A binder for the NTF2-related export protein of Entamoeba faces a chemically mixed site. Greasy side chains from helices and strands lie among charged and polar ones, so covering the former means also accommodating the latter. Here the binder is a 120-residue nanobody, and each candidate edits the best design so far, the baseline. All structures and binding outcomes are predictions, untested by experiment.

Target: MSSAEESITQTAIAAHEFVQLYYALFQSRVDELLKMYHQQAVSNWNGNFFSGIAQIRNHLISLTPGKYDIETYDSQPIGDLAQGGSLLFIVTGRVKYNNNENNSREFYHQFILSRSSENVWFIVSENFRLLR

Starting nanobody: EVQLVESGGGLVQPGGSLRLSCAASGFSSGDYNMAWFRQAPGKEREFVAESLPNGGTNYGASVVGRFTMSRDDSKNTVYLQMNSLRAEDTAVYYCAAILRLDGGRLPAYWGQGTLVTVSS

Predicted starting complex, target first:
Amino acid sequence: MSSAEESITQTAIAAHEFVQLYYALFQSRVDELLKMYHQQAVSNWNGNFFSGIAQIRNHLISLTPGKYDIETYDSQPIGDLAQGGSLLFIVTGRVKYNNNENNSREFYHQFILSRSSENVWFIVSENFRLLR
Amino acid sequence: EVQLVESGGGLVQPGGSLRLSCAASGFSSGDYNMAWFRQAPGKEREFVAESLPNGGTNYGASVVGRFTMSRDDSKNTVYLQMNSLRAEDTAVYYCAAILRLDGGRLPAYWGQGTLVTVSS
């Protein structure tokens, strides 16, 4: 077993678990979800900008609850890897409101994660868009 | 249901010792790096210690030499032995299960925290 094979397996598991964890918390435990955000994170929700954890929290708790069905996700590194780099996640799926199949919308959700000086990943930028 | 439950916090004098425990349920702690973080009032959450499944440990600079982390995966439990406590160690201590993401730490599950107060 090589170090590269272990790293690839752990990265794939972590990428999958990040996405599943995010939406599980988003749907039910917003105060826990907020621990994934950097204190100075920025977030854009359908063209409305929120800066810092307090504004993001207020927006997240104001949202109509929905059931999120994830259809695709991708991740990739961005930025200069010599400086620690960042990760981009792109997620698409559908959200259903009021347990009603006719009240569902496609969504696009983008995250940029960066590492702290203690090598801990945080969401630093987010863009969410309801589509069709 | 995934849970992490910390215990063992309390009031202790400077120079004293305290041992924290974190019991995991709903997953196997042996599959994760387990970690302790802390947050003092008005400050950001700070990394304290990490224990790898293979027995390696890492410590934050402010606690190295004073704190020792250990794990008992047969009991799904991790521990933090805190010695030579100082006032600046006063904080809520959180247990976390860590996923590795591209060489970094991604805390996946958190406990609710246990308060440690160091005061004369």
């Amino acid at each position: 077993m090589s170090s590269a094979e272990e790293s690839i397996t752990q990265t794939a598991i972590a990428a999958h678990e990040f996405v599943q964890l995010y939406y599980a918390l988003f749907q039910s435990r917003v105060d826990e979800l907020l621990k994934m955000y950097h204190q100075q994170a920025v977030s854009n929700w359908n063209g409305n900008f929120f800066s810092g954890i307090a504004q993001i929290r207020n927006h997240l708790i104001s949202l109509t609850p929905g059931k999120y069905d994830i259809e695709t996700y991708d991740s990739q590194p961005i930025g200069d890897l010599a400086q620690g780099g960042s990760l981009l996640f792109i997620v698409t799926g559908r959200v259903k409101y009021n347990n009603n199949e006719n009240n569902s919308r496609e969504f696009y959700h983008q995250f940029i994660l960066s590492r702290s000086s203690e090598n801990v990943w945080f969401i630093v930028s987010e863009n969410f868009r309801l589509l069709r | 249901e995934v849970q992490l439950v910390e215990s063992g916090g309390g009031l202790v004098q400077p120079g004293g010792s305290l041992r924290l425990s974190c019991a995991a349920s709903g997953f196997s702690s042996g599959d994760y790096n387990m970690a302790w973080f802390r947050q003092a009032p008005g400050k950001e959450r700070e990394f304290v210690a990490e224990s790898l499944p293979n027995g390696g440990t890492n410590y934050g600079a402010s606690v190295v030499g004073r704190f020792t982390m250990s794990r008992d995966d047969s009991k799904n439990t991790v521990y933090l032995q805190m010695n030579s406590l100082r006032a600046e160690d006063t904080a809520v201590y959180y247990c976390a299960a860590i996923l590795r993401l591209d060489g970094g730490r991604l805390p996946a599950y958190w406990g609710q925290g246990t308060l440690v107060t160091v005061s004369s």

Numbering runs sequentially along each chain rather than following an antibody scheme. Edits are always to the nanobody and lie in its CDR3 loop unless noted.

Problem: A108 only grazes the target's L21. What does adding a hydroxyl with A108S do?

Solution: The edit is predicted to impair binding severely and is dropped. No reliable pose emerges, and so faint an original contact does not explain why.

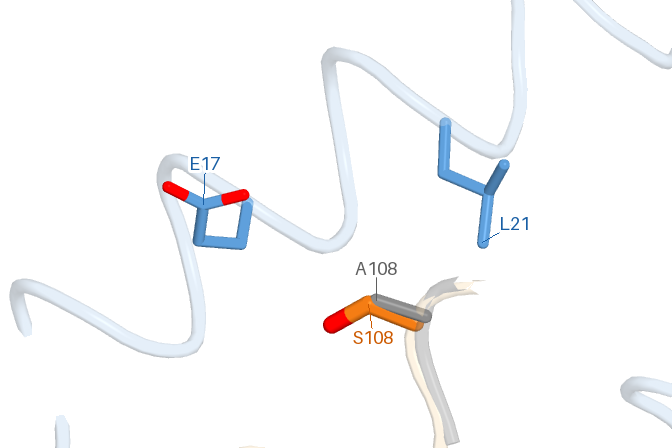
A108S near target E17 and L21, with the old side chain gray, the new one orange and target residues blue. In every panel, a dashed line is a polar contact in that particular model; the description keeps to bonds found in a majority of the models.

Problem: L101 nestles among the target's A14, L87, F89 and W121, and hydrogen-bonds to W121 through its backbone. How does L101W fare?

Solution: It is predicted to diminish binding sharply, so leucine stays. The model cannot place this candidate convincingly, perhaps because the rigid indole is too bulky for the pocket.

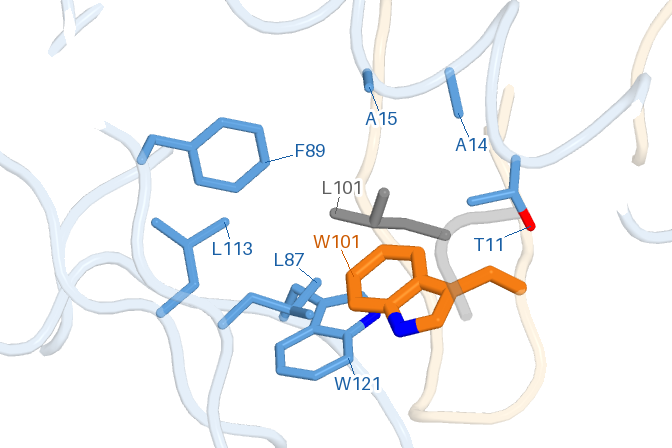
L101W laid onto the baseline pose, among target A14, L87, F89 and W121.

Problem: D102 brushes the target's T11, L87, R115 and W121. What happens with D102Y?

Solution: This candidate is predicted to improve binding and becomes the baseline. Y102 lies against target T11, P77, L81 and L87 and hydrogen-bonds to S75. An aromatic ring probably suits this largely nonpolar patch better than a carboxylate. The framework's E46 also no longer sits near the like-charged target E118.

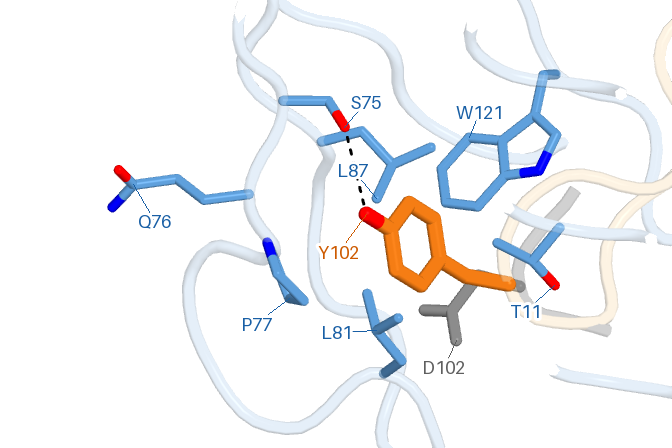
D102Y with target T11, S75, P77, L81 and L87.

Problem: P107 rests on the target's V120. Does P107I change anything?

Solution: Isoleucine is predicted to boost binding and is carried forward. It touches the same valine, so the contacts offer little explanation, though a branched side chain or freer backbone might fit better.

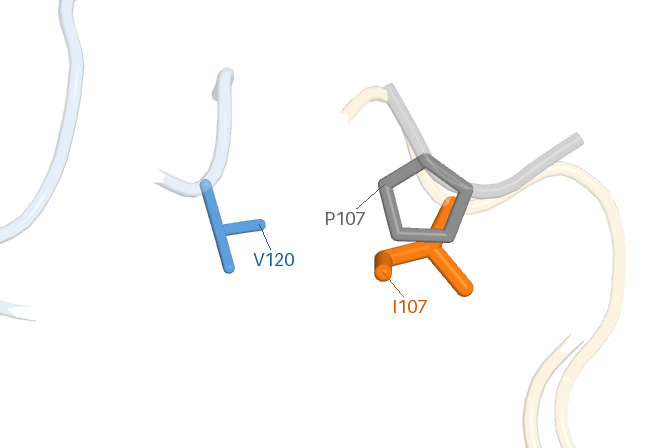
P107I beside target V120.

Problem: L101 now presses on target A14 and W121, keeping its backbone bond, while A108 leans on L21. What comes of L101M + A108S?

Solution: Together they are predicted to improve binding, and both join the baseline. M101 reaches target A14, A15, L87, F89 and W121, plausibly because its flexible chain conforms to the pocket. S108 and the nanobody's Y32, in CDR1, both hydrogen-bond to target E17, although Y102 loses its bond to S75. Serine alone fares badly in the starting design, so context seems to matter, and neither edit can claim the gain.

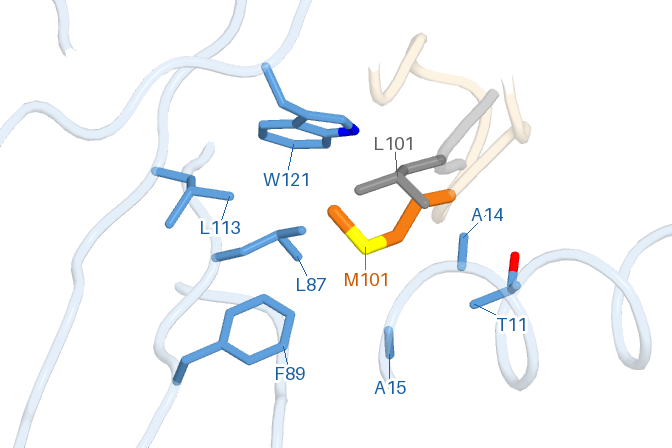
L101M among target A14, A15, L87, F89 and W121.

Problem: G103 makes a backbone hydrogen bond to the target's N119. What follows from G103N?

Solution: The swap is predicted to impair binding heavily, and glycine remains. The pose shifts, N103 meets target K35 and the backbone of E32 instead, and the nanobody's Y32 leaves E17. The original loop shape may require glycine's flexibility.

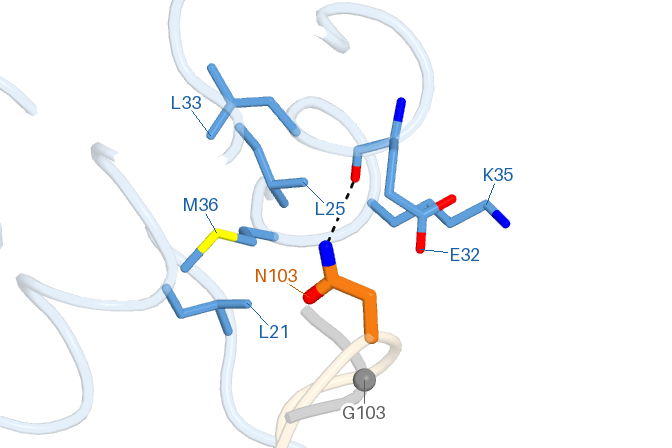
G103N near target E32 and K35, with the old binder laid onto the new pose.

Problem: L106 sits against target A14 and F18, while Y109 skims E17 and L21. How about L106V + Y109L?

Solution: This pair is predicted to diminish binding greatly and is discarded. In a shifted pose, V106 meets target W121 and L109 meets L21. Framework contacts with target V120 and E118 disappear, and the nanobody's D31 approaches the like-charged E17. Valine may be too short, but either edit could be responsible.

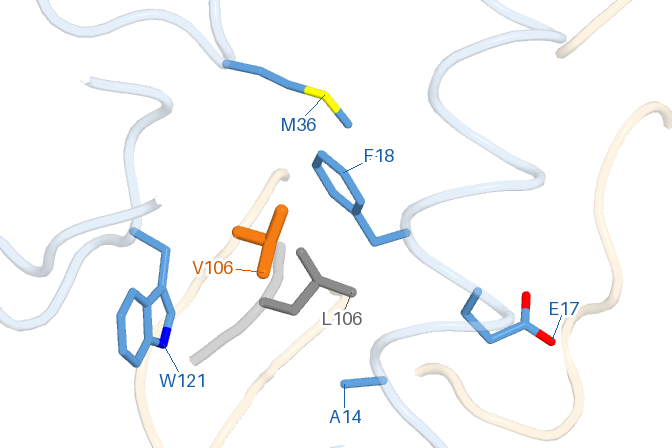
L106V with target A14, F18 and W121.

Problem: R100 lightly touches the target's Q10, T11, A14 and N119. What is the effect of R100K?

Solution: Predicted binding is essentially unchanged, and the baseline keeps arginine. K100 is similarly peripheral, which probably makes the two cations interchangeable. Y102 regains hydrogen bonding to target S75 without evident benefit.

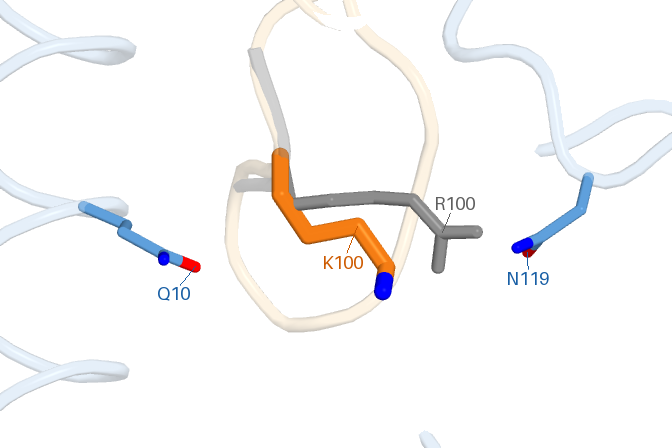
R100K near target Q10 and N119.

Problem: G104 just brushes target R115, N119 and W121. What does the methyl group of G104A bring?

Solution: Even this small edit is predicted to impair binding drastically, so it is set aside. A104 packs against those same residues, but the closer contact may amount to crowding, or the backbone may need a conformation that favors glycine.

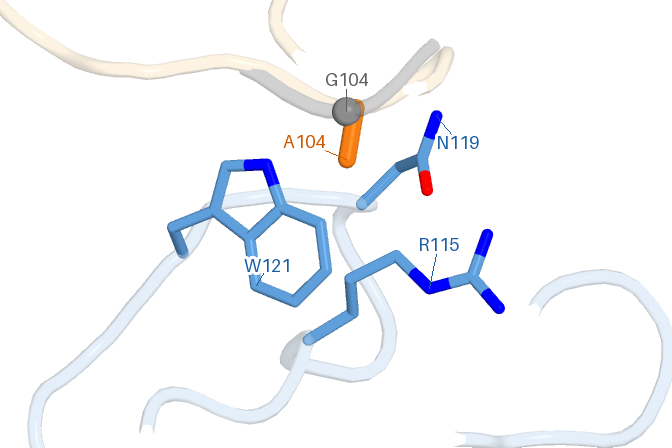
G104A beside target R115, N119 and W121.

Problem: L99 lies along the target helix at I13, A14 and E17. How does L99F compare?

Solution: Phenylalanine is predicted to diminish binding, and leucine is retained. F99 keeps target I13 and E17 but loses A14, while the nanobody's Y32 loses E17 and M101 loses A15. The broader ring probably unsettles neighboring contacts.

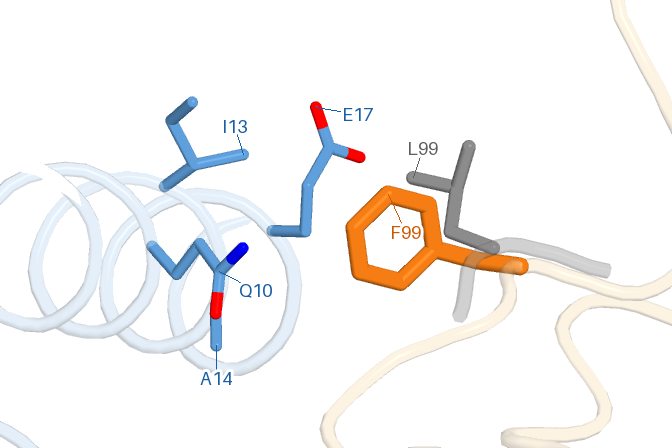
L99F against target I13, A14 and E17.

Problem: L99 covers that same helix, and Y102 contacts target T11, P77, L81 and L87, with a backbone bond to T11. Where does L99H + Y102T lead?

Solution: The combination is predicted to impair binding severely and is not kept. It yields no trustworthy pose. Both edits give up nonpolar surface, a likely cause, though their effects cannot be separated.

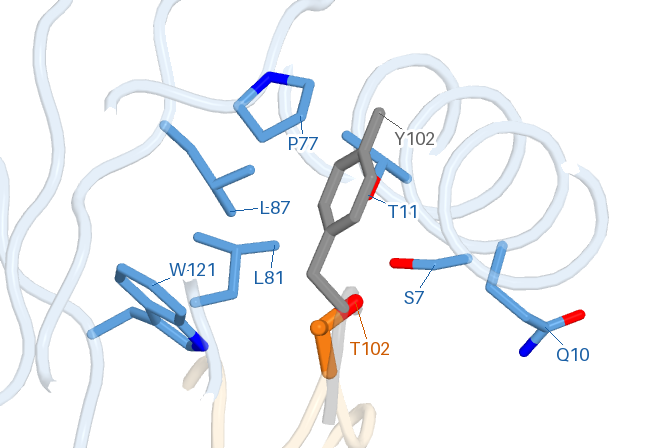
Y102T with target T11, P77, L81 and L87.

Problem: R105 bonds to the backbone of target E118, pairs backbones with N119 and W121, and packs against N119 and V120. S108 bonds to E17. What about R105H + S108H?

Solution: The histidines are predicted to diminish binding steeply, leaving the baseline intact. H105 preserves the backbone pairing but not the E118 bond, and both H108 and the nanobody's Y32 lack a bond to target E17. These lost polar links probably contribute, in unknown shares.

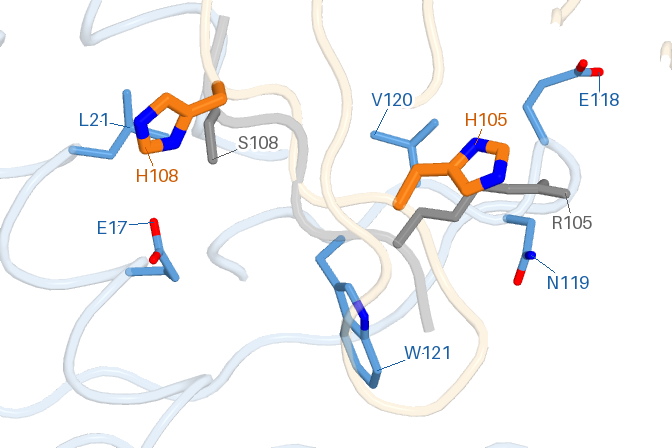
R105H + S108H with target E17, L21, E118, N119, V120 and W121.

Problem: L106 covers target A14 and F18, and Y109 scarcely reaches E17 and L21. What does L106A + Y109V do?

Solution: A large loss of binding is predicted, and neither edit is adopted. No dependable pose forms. Alanine may leave a gap over target F18, although the loss of tyrosine could also matter.

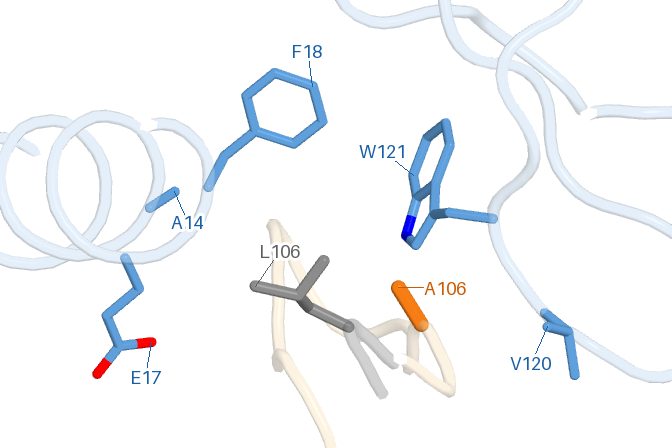
L106A near target A14, F18 and W121.

Problem: Y102 spans target T11, P77, L81 and L87. How does Y102K perform?

Solution: Lysine is predicted to impair binding profoundly, so tyrosine stays. The model finds no convincing pose. Given the earlier result with aspartate, this patch appears to prefer a ring to either charge.

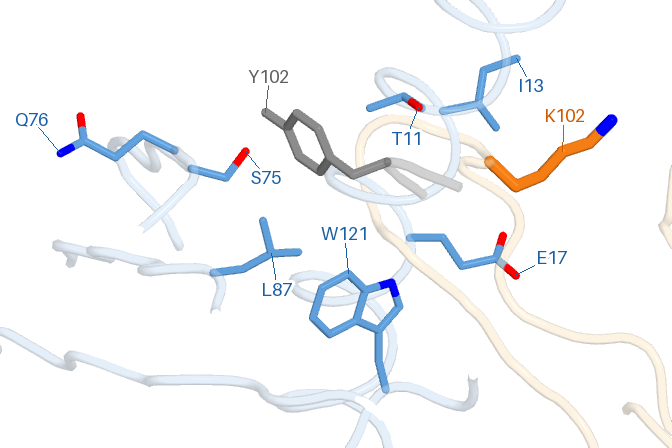
Y102K laid onto the baseline pose, near target T11, S75 and L87.

Problem: L106 contacts target A14 and F18. What happens when L106I moves its branch point?

Solution: The isomer is predicted to diminish binding greatly and is passed over. I106 touches target W121 instead, and the framework's W110 loses target K35. With size unchanged, shape is the likely issue, and valine shares this branching near the backbone.

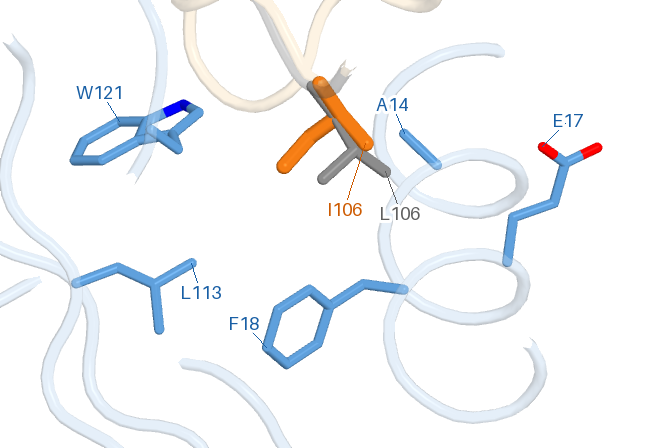
L106I with target A14, F18 and W121.

Problem: Y32, in CDR1, packs against and hydrogen-bonds to target E17, while R100 grazes Q10, T11, A14 and N119. What results from Y32K + R100G?

Solution: These edits are predicted to impair binding severely, and the baseline stands. Neither new residue holds a lasting target contact, so lysine forms no stable salt bridge with E17. Losing the tyrosine or loosening CDR3 with glycine could each be responsible.

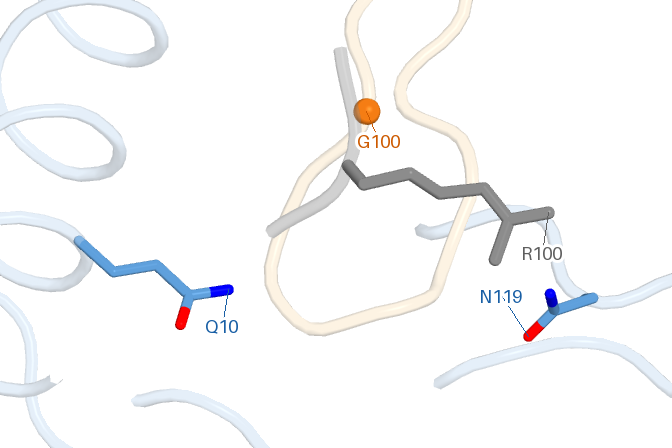
R100G near target Q10 and N119.

The best design overall carries L101M + D102Y + P107I + A108S. It has a confidently modelled interface and is predicted to bind far better than the start.

Final nanobody: EVQLVESGGGLVQPGGSLRLSCAASGFSSGDYNMAWFRQAPGKEREFVAESLPNGGTNYGASVVGRFTMSRDDSKNTVYLQMNSLRAEDTAVYYCAAILRMYGGRLISYWGQGTLVTVSS

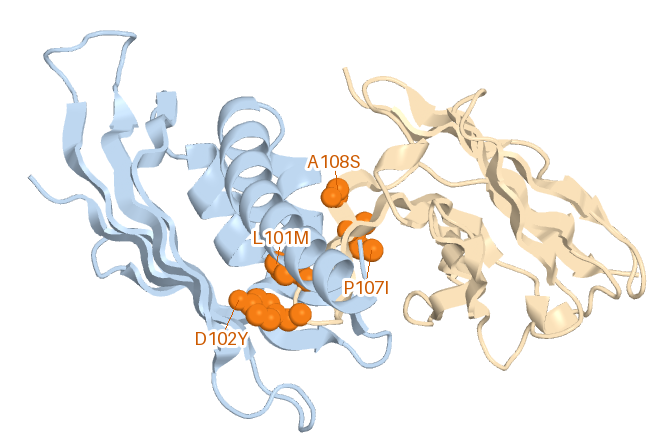
The final complex, with the target pale blue, the nanobody pale orange and side chains that differ from the start as orange spheres.

For this target, the predictions favor a CDR3 that combines well-fitted hydrophobic side chains with backbone hydrogen bonds to target N119 and W121. They favor methionine or leucine at nanobody position 101, in the pocket lined by target A14, L87, F89 and W121, and tyrosine at 102 over P77 and L81. Leucines at 99 and 106 cover the target helix, and isoleucine at 107 meets V120. Around the edge, the preferred design pairs its Y32 and S108 with target E17, and its R105 with the backbone of E118. Framework residues F37, F47 and W110 add support.

The predictions argue against larger rings at 99 or 101, charge at 102, replacing the glycines at 103 and 104, and branching near the backbone at 106. Throughout, they appear to reward fit more than added bulk or extra contacts.